Biochemist: Which surface does this 69-residue minibinder cover on its target, a bacterial thioredoxin domain-containing protein?
The target is MKAFLFIAALVFSFPAWAAPEGFEVSTAQPLPEIAFQDENGSTVSLGDFKGKTVVLNLWATWCAPCVTEMPDLNELQKRLSDQGVEIVTVSMDRSIEKARTFYKKTGIDALPLYWDSTRSLGFDLGFNGLPATVIVNTNGQEVARVSGPLDWLDQDIEKFLLAVESPHGQ
The starting binder is SEERRELMQRAYDLFDKFGMEAYFKYAEKYRKKVEEEGDEEALKKEGLPKFDPEVLEKVLKELEEEEKQ

Co-folded model of the target and the binder:
């Protein structure tokens, strides 16, 4: 008698019915090495955010849909930062000073200022334009992505983000 | 892949130089080109339109001409 080993993998990936419109959900998959600069010019890597769910958002000051959604991303950071979700907005502008000026003009006060000096992250992640967003679980793996803008303050989106790495993840 | 990287860098350089007006001009011309070609699937995609060399050249020419006025 050959025993069939049934491995019941409890995958805490989100079912399709739980994903809000605009999200392309996948099983957790590795990301390439991701590094960018903080406001002081120091290198930051995606690995520095392990233990948090990350909303990695690529934007630029010349990108109209990007700038339209930035105030909502700032508010989302205020709502979720104490709940294990970090909103990481990385500028594709030619200089960090363009993004810094935008933050000052628009009153962005909860999003840290990050900049990709290579401006290659969008290409490296397989996006064809901006804004571009990757949802990263607490282990640094991609679980979803978005091409284009969203209504980030939609309660279904907040619920989705909080459920990615629930503190009680049974 | 290297050709796509170079194309994206050209687009970024254009938008950095001429600002959001260049982004709008590009997006409008790209949408019209896709509509004329009947590629409705491309029109439904969210985000920045695909970077197209012909559209980029047209936008660049227009912006350079306006800058001289």
């Amino acid at each position: 008698m050959k025993a069939f080993l049934f491995i019941a993998a409890l995958v805490f990936s989100f079912p399709a019915w739980a994903a809000p419109e605009g999200f392309e959900v996948s099983t957790a998959q590795p990301l390439p090495e991701i590094a960018f600069q903080d406001e002081n010019g120091s290198t930051v890597s995606l690995g520095d955010f392990k233990g948090k769910t990350v909303v990695l958002n690529l934007w630029a000051t010349w990108c109209a849909p990007c700038v339209t959604e930035m105030p909502d991303l700032n508010e989302l950071q205020k709502r979720l930062s104490d709940q294990g979700v970090e909103i990481v907005t990385v500028s594709m502008d030619r200089s960090i000073e363009k993004a810094r000026t935008f933050y000052k003009k628009t009153g962005i006060d909860a999003l840290p200022l990050y900049w990709d000096s290579t401006r290659s992250l969008g290409f490296d992640l397989g996006f064809n334009g901006l804004p571009a967003t990757v949802i990263v679980n607490t282990n640094g793996q991609e679980v979803a992505r978005v091409s284009g803008p969203l209504d980030w303050l939609d309660q279904d989106i907040e619920k989705f983000l909080l459920a990615v790495e629930s503190p009680h993840g049974q | 892949s290297e050709e796509r990287r170079e194309l994206m860098q050209r687009a970024y350089d254009l938008f950095d130089k001429f600002g959001m007006e260049a982004y709008f001009k590009y997006a409008e011309k790209y949408r019209k080109k896709v509509e004329e070609e009947g590629d409705e699937e491309a029109l439904k995609k969210e985000g920045l339109p695909k970077f197209d060399p012909e559209v980029l050249e047209k936008v660049l020419k227009e912006l350079e001409e306006e800058e001289k006025q």

Structural biologist: It lies across the target's Trp62 to Val67 segment, a charged patch around Arg94 and Lys98, and the stretch from Arg119 to Leu130, using its first two helices and a later loop. All structures and outcomes here are computed, not measured, with each effect inferred by comparing predicted interfaces.

Biochemist: The binder's Tyr12, in helix 1, rests against the target's Trp62, Arg119 and Leu130. Hypothetically, would Tyr12Thr make binding worse or better?

Structural biologist: Far worse, by prediction. The variant has no reliable placement on the target. Threonine is probably too short to fill the space the ring occupies.

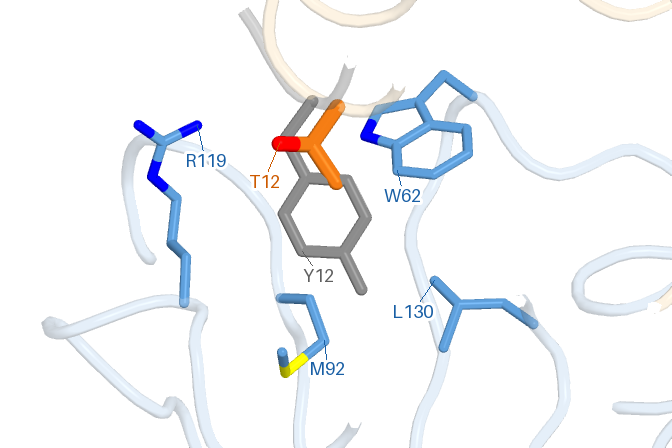
Tyr12Thr near target Trp62, Met92, Arg119 and Leu130, with the old side chain gray, the new one orange and target residues blue. Only one of the repeated predictions is pictured each time, with dashes for its possible hydrogen bonds; the text counts only contacts that most of the models share.

Biochemist: Binder Asp13 forms salt bridges with target Arg94 and Arg119, Met20 touches Trp62, Ala64 and Val67, and Glu46 grazes Pro149. Is the binder improved by Asp13Gln+Met20Tyr+Glu46Met?

Structural biologist: It appears not; predicted binding worsens greatly, and the complex becomes uncertain. Lost charge at 13 or crowding at 20 could be responsible, but the mutations can't be judged separately.

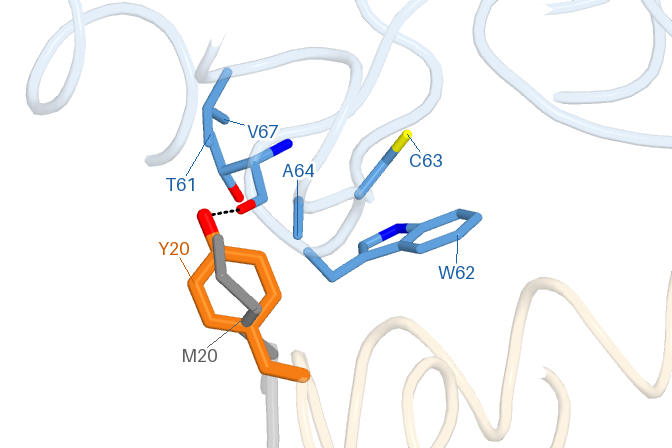
Met20Tyr beside target Thr61, Trp62, Cys63, Ala64 and Val67.

Biochemist: Glu21, in the binder's helix 2, makes no lasting target contact. Does Glu21Lys improve binding?

Structural biologist: No, it's predicted to be roughly neutral. Lysine also stays clear of the target, though binder Gln9 gains a hydrogen bond to the backbone of target Thr118. The starting design remains the incumbent.

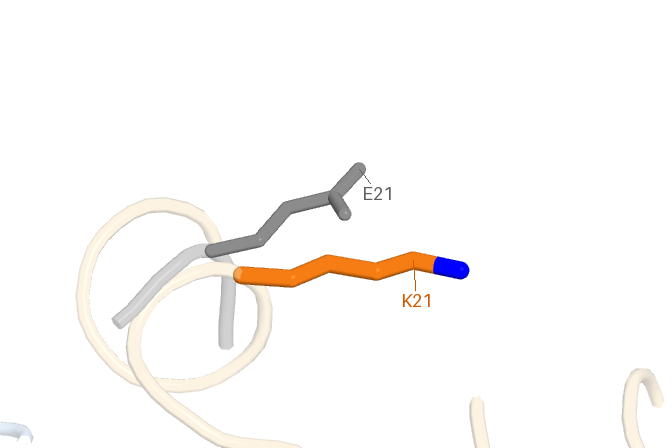
Glu21Lys, with no target residue near enough to draw.

Biochemist: Binder Arg5, in helix 1, lies against target Phe123 and pairs with Asp124. Gain, loss or no change from Arg5Val?

Structural biologist: A predicted loss. Valine still touches Phe123 but has no salt bridge. A short, branched side chain may suit this helical site poorly, and it offers nothing to polar neighbours.

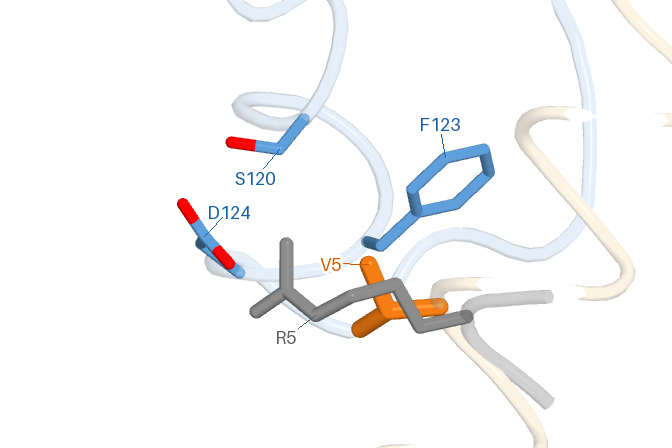
Arg5Val near target Ser120, Phe123 and Asp124.

Biochemist: The binder's loop residue Leu48 contacts target Gly129 and Leu130, while Lys50 and helix 4's Lys58 have no steady partners. Predict the consequence of Leu48Tyr+Lys50Pro+Lys58Glu for target engagement.

Structural biologist: Probably stronger engagement, and this variant becomes the incumbent. Tyr48 keeps leucine's contacts, reaches Ser147 and Gly148, and hydrogen-bonds to Asn128 and the Gly129 backbone. Pro50 settles against Asn128, Glu58 stays off the target, and binder Asp16 loses its salt bridge to Arg119. Broader coverage by the loop may explain the gain, though no single mutation can take the credit.

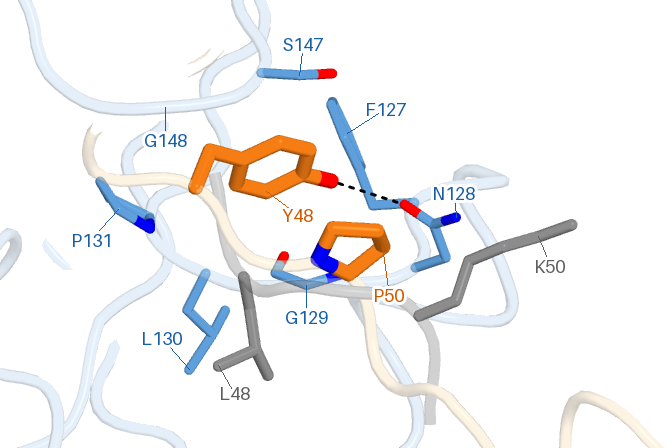
Leu48Tyr and Lys50Pro beside target Phe127 to Pro131, Ser147 and Gly148.

Biochemist: In that loop, Phe51 now covers target Asn128 and Gly129 and shares a backbone hydrogen bond with Asn128. Is it correct that Phe51Lys outperforms the incumbent?

Structural biologist: Incorrect; it is predicted to underperform badly. Lysine keeps only a contact with Asn128, without the backbone bond, and binder Met8 loses target Gly122 and Phe127. New polar contacts from binder Arg4 and Arg5 don't compensate. The ring probably helps seat both the loop and helix 1.

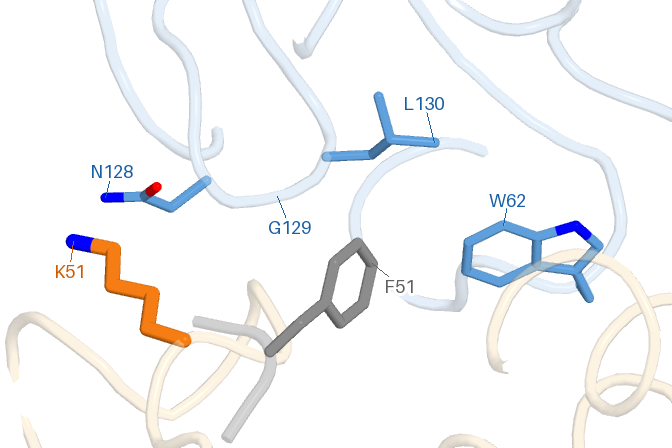
Phe51Lys near target Trp62, Asn128, Gly129 and Leu130.

Biochemist: Binder Asp16, in helix 1, forms salt bridges with target Arg94 and Lys98 and hydrogen-bonds to the Arg94 backbone, but sits close to the like-charged Asp93. Would Asp16Asn make binding worse or better?

Structural biologist: Much worse in the prediction, with no dependable binding position. Asparagine has nearly the same shape, so attraction to the basic residues probably outweighs any repulsion from Asp93.

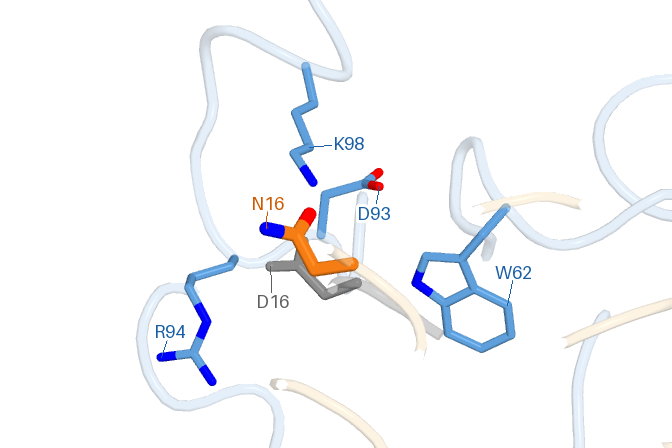
Asp16Asn, overlaid on the incumbent's pose, near target Trp62, Asp93, Arg94 and Lys98.

Biochemist: The incumbent's Tyr12 touches target Trp62, Met92, Arg119 and Leu130. Is the binder improved by Tyr12Asp?

Structural biologist: It appears not; computed binding falls sharply, and the docking is unreliable. Aspartate could in principle pair with Arg119, but it removes the ring and puts a charge among largely nonpolar neighbours.

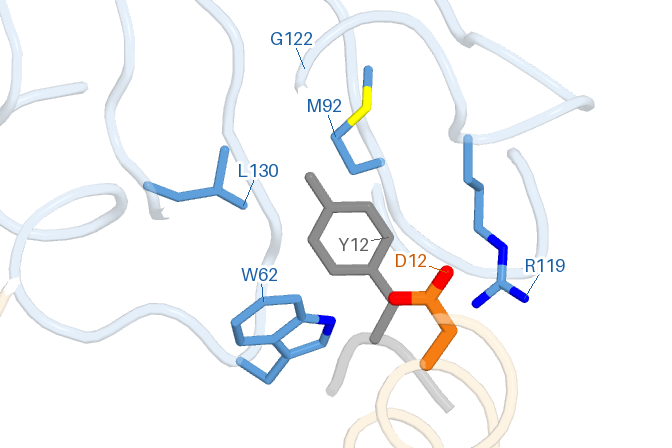
Tyr12Asp, overlaid on the incumbent's pose, near target Trp62, Met92, Arg119, Gly122 and Leu130.

Biochemist: In the incumbent, Arg5 touches only target Phe123. Does Arg5Glu improve binding?

Structural biologist: No, the prediction is roughly neutral, so arginine stays. Glutamate keeps the Phe123 contact and hydrogen-bonds to Ser120. Taken with valine, this suggests that a longer, polar, helix-friendly side chain matters more than the sign of its charge.

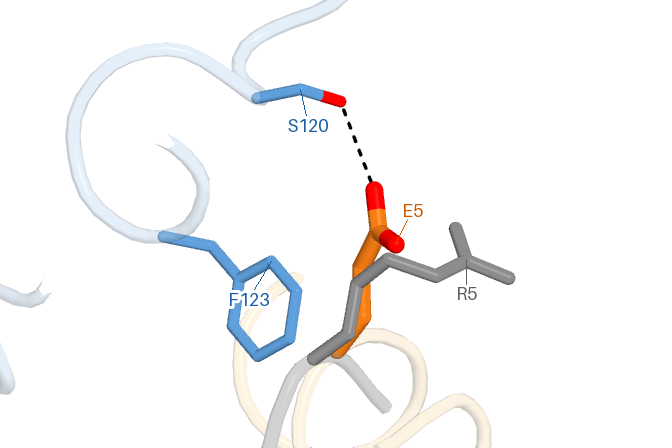
Arg5Glu beside target Ser120 and Phe123.

Biochemist: Phe15, in the binder's helix 1, leans on target Trp62. Gain, loss or no change from Phe15Ala?

Structural biologist: A large predicted loss. Alanine still touches Trp62, but binder Met8 loses Gly122, Phe127 and Asn128, even as Arg4 and Asp16 add polar contacts. A methyl group likely covers too little of the tryptophan to hold the helix in place.

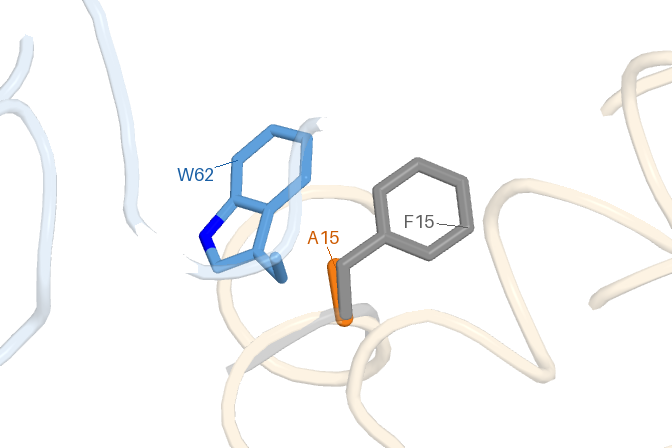
Phe15Ala against target Trp62.

Biochemist: Ser1, at the binder's tip, only brushes target Phe123. What would you predict for Ser1Tyr?

Structural biologist: Probably weaker engagement. Tyrosine makes no better contact with Phe123. Binder Arg5 regains its salt bridge to Asp124, but Met8 again loses Gly122 and Phe127, perhaps because helix 1 shifts.

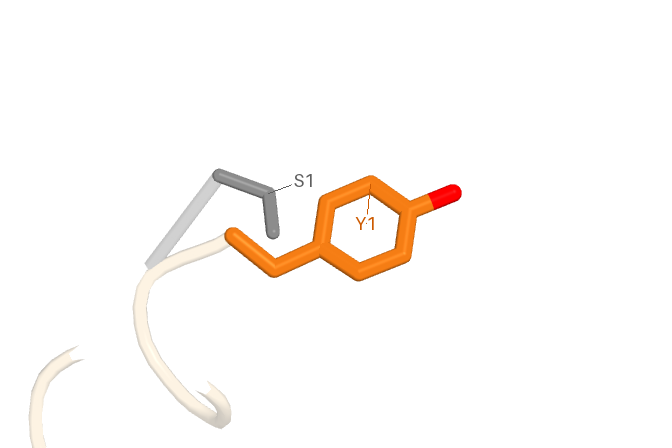
Ser1Tyr, with no target residue close enough to show.

Biochemist: Back to binder Tyr12, set among target Trp62, Met92, Arg119 and Leu130. Is it correct that Tyr12Gln outperforms the incumbent?

Structural biologist: Incorrect; predicted binding is far poorer, and no trustworthy arrangement emerges. Glutamine is longer than threonine and lacks aspartate's charge, yet fares badly too. The shared problem seems to be the missing aromatic bulk.

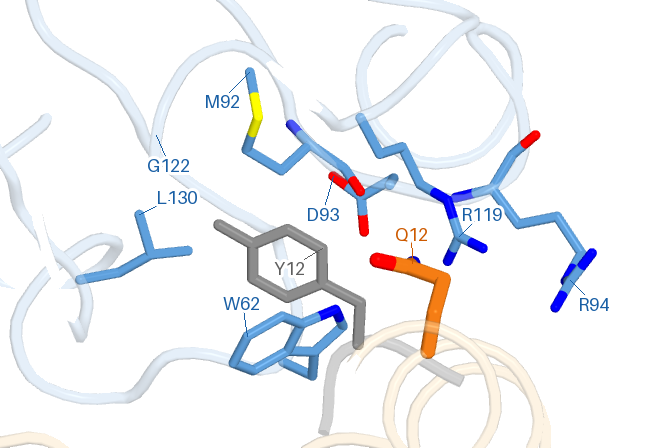
Tyr12Gln, overlaid on the incumbent's pose, near target Trp62, Met92, Asp93, Arg94, Arg119, Gly122 and Leu130.

Biochemist: Tyr23, in the binder's helix 2, covers target Trp62, Ala64 and Pro65. Hypothetically, would Tyr23Arg make binding worse or better?

Structural biologist: Far worse, as modelled, and the binder's placement becomes doubtful. This nonpolar patch presumably suits a flat ring better than a flexible, charged side chain.

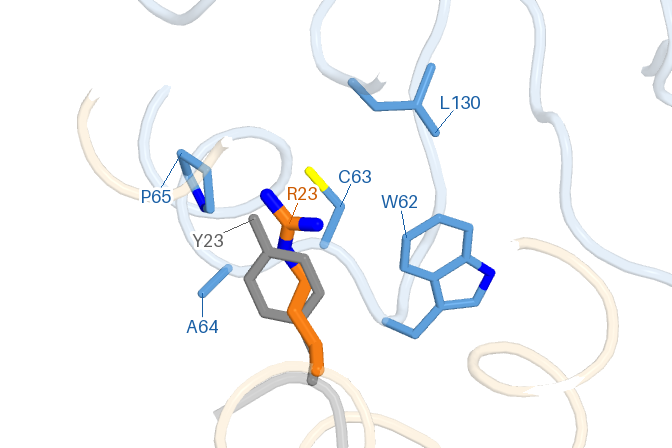
Tyr23Arg near target Trp62, Cys63, Ala64, Pro65 and Leu130.

Biochemist: Binder Phe18, in helix 1, has no stable target contact. Is the binder improved by Phe18Tyr?

Structural biologist: It appears so in the prediction, making this the incumbent. Tyr18 doesn't engage the target either. Elsewhere, binder Arg4 hydrogen-bonds to Asn128, Glu46 touches Ser147, and Gly47 forms a backbone hydrogen bond with Ser147, while Tyr48 loses its Gly129 hydrogen bond and Gly148 contact. Any benefit seems indirect, perhaps through repositioning of the loop.

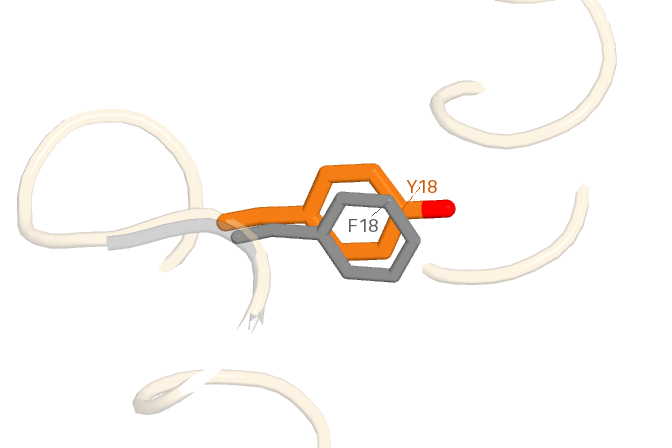
Phe18Tyr, with no target residue within drawing range.

Biochemist: Binder Glu21 still has no steady target partner. Does Glu21Lys improve binding in this background?

Structural biologist: No, here it makes predicted binding worse. Lysine remains off the target. Binder Met20 loses Val67 and the loop lets go of Ser147 at positions 46 and 47, although Tyr23 gains Cys63 and Tyr48 recovers its Gly129 bond and Gly148 contact. These shifts don't clearly explain the result, but a mutation neutral in one design may cost something in another.

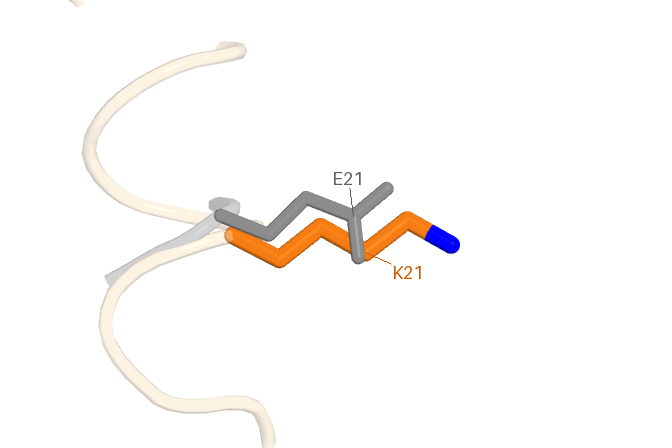
Glu21Lys in the Tyr18 background, with no target residue near enough to draw.

Biochemist: The binder's loop residue Pro49 just skims target Asn128. Gain, loss or no change from Pro49Phe?

Structural biologist: A predicted gain, and it becomes the incumbent. Phe49 has no persistent target contact. Its neighbour Tyr48 gains hydrogen bonds to Asn128 and the Gly129 backbone, and Tyr23 reaches Cys63, while the contacts Arg4, Glu46 and Gly47 had gained disappear. Replacing proline may let the loop settle differently, but the contacts alone don't explain the improvement.

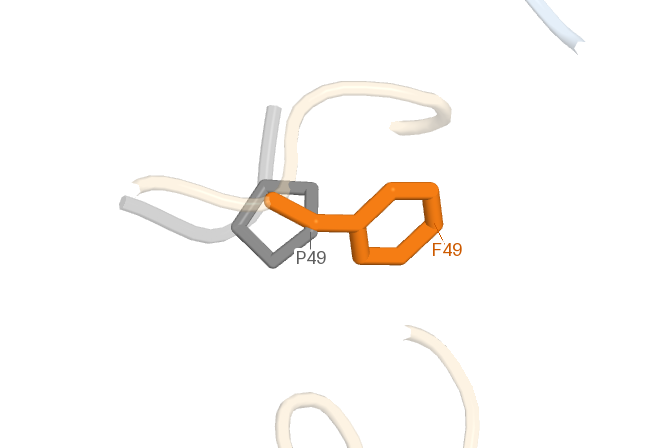
Pro49Phe, with no target residue close enough to show.

Biochemist: Binder Tyr48 has those hydrogen bonds and lies over target Gly129, Leu130, Ser147 and Gly148. What do you predict for Tyr48Phe?

Structural biologist: Probably no change in engagement, so tyrosine stays. Phenylalanine loses the hydrogen bonds but covers the same residues, suggesting that the ring matters more than its hydroxyl.

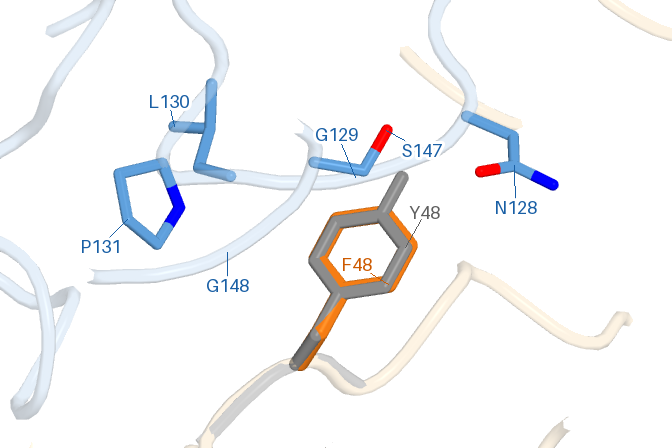
Tyr48Phe beside target Asn128 to Pro131, Ser147 and Gly148.

Biochemist: Which design is best overall?

Structural biologist: The one carrying Phe18Tyr+Leu48Tyr+Pro49Phe+Lys50Pro+Lys58Glu. Its interface is confidently modelled, and it is predicted to bind far better than the start.
Its sequence is SEERRELMQRAYDLFDKYGMEAYFKYAEKYRKKVEEEGDEEALKKEGYFPFDPEVLEEVLKELEEEEKQ

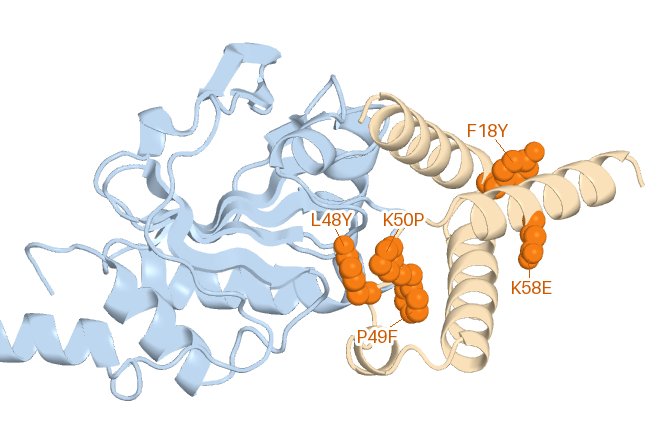
The final complex, with the target pale blue, the binder pale orange and side chains that differ from the start as orange spheres.

Biochemist: So what does this target want from a binder?

Structural biologist: The predictions favor aromatic rings at binder positions 12, 15 and 23 around the target's Trp62, and a negative charge at 16 facing Arg94 and Lys98. Asp13 and Met20 look worth keeping, though they were only changed together with another residue.

Along target Asn128 to Leu130, they favor phenylalanine at 51 and either tyrosine or phenylalanine at 48, in a loop that also carries Phe49 and Pro50. Tyr18 seems to help indirectly. Position 5 accepts arginine or glutamate, and several poorer variants loosen Met8's hold on target Gly122 and Phe127.

They argue against small or polar replacements for the rings at 12, 15, 23 and 51, neutralizing Asp16, valine at 5, tyrosine at 1 and, once Tyr18 is present, lysine at 21.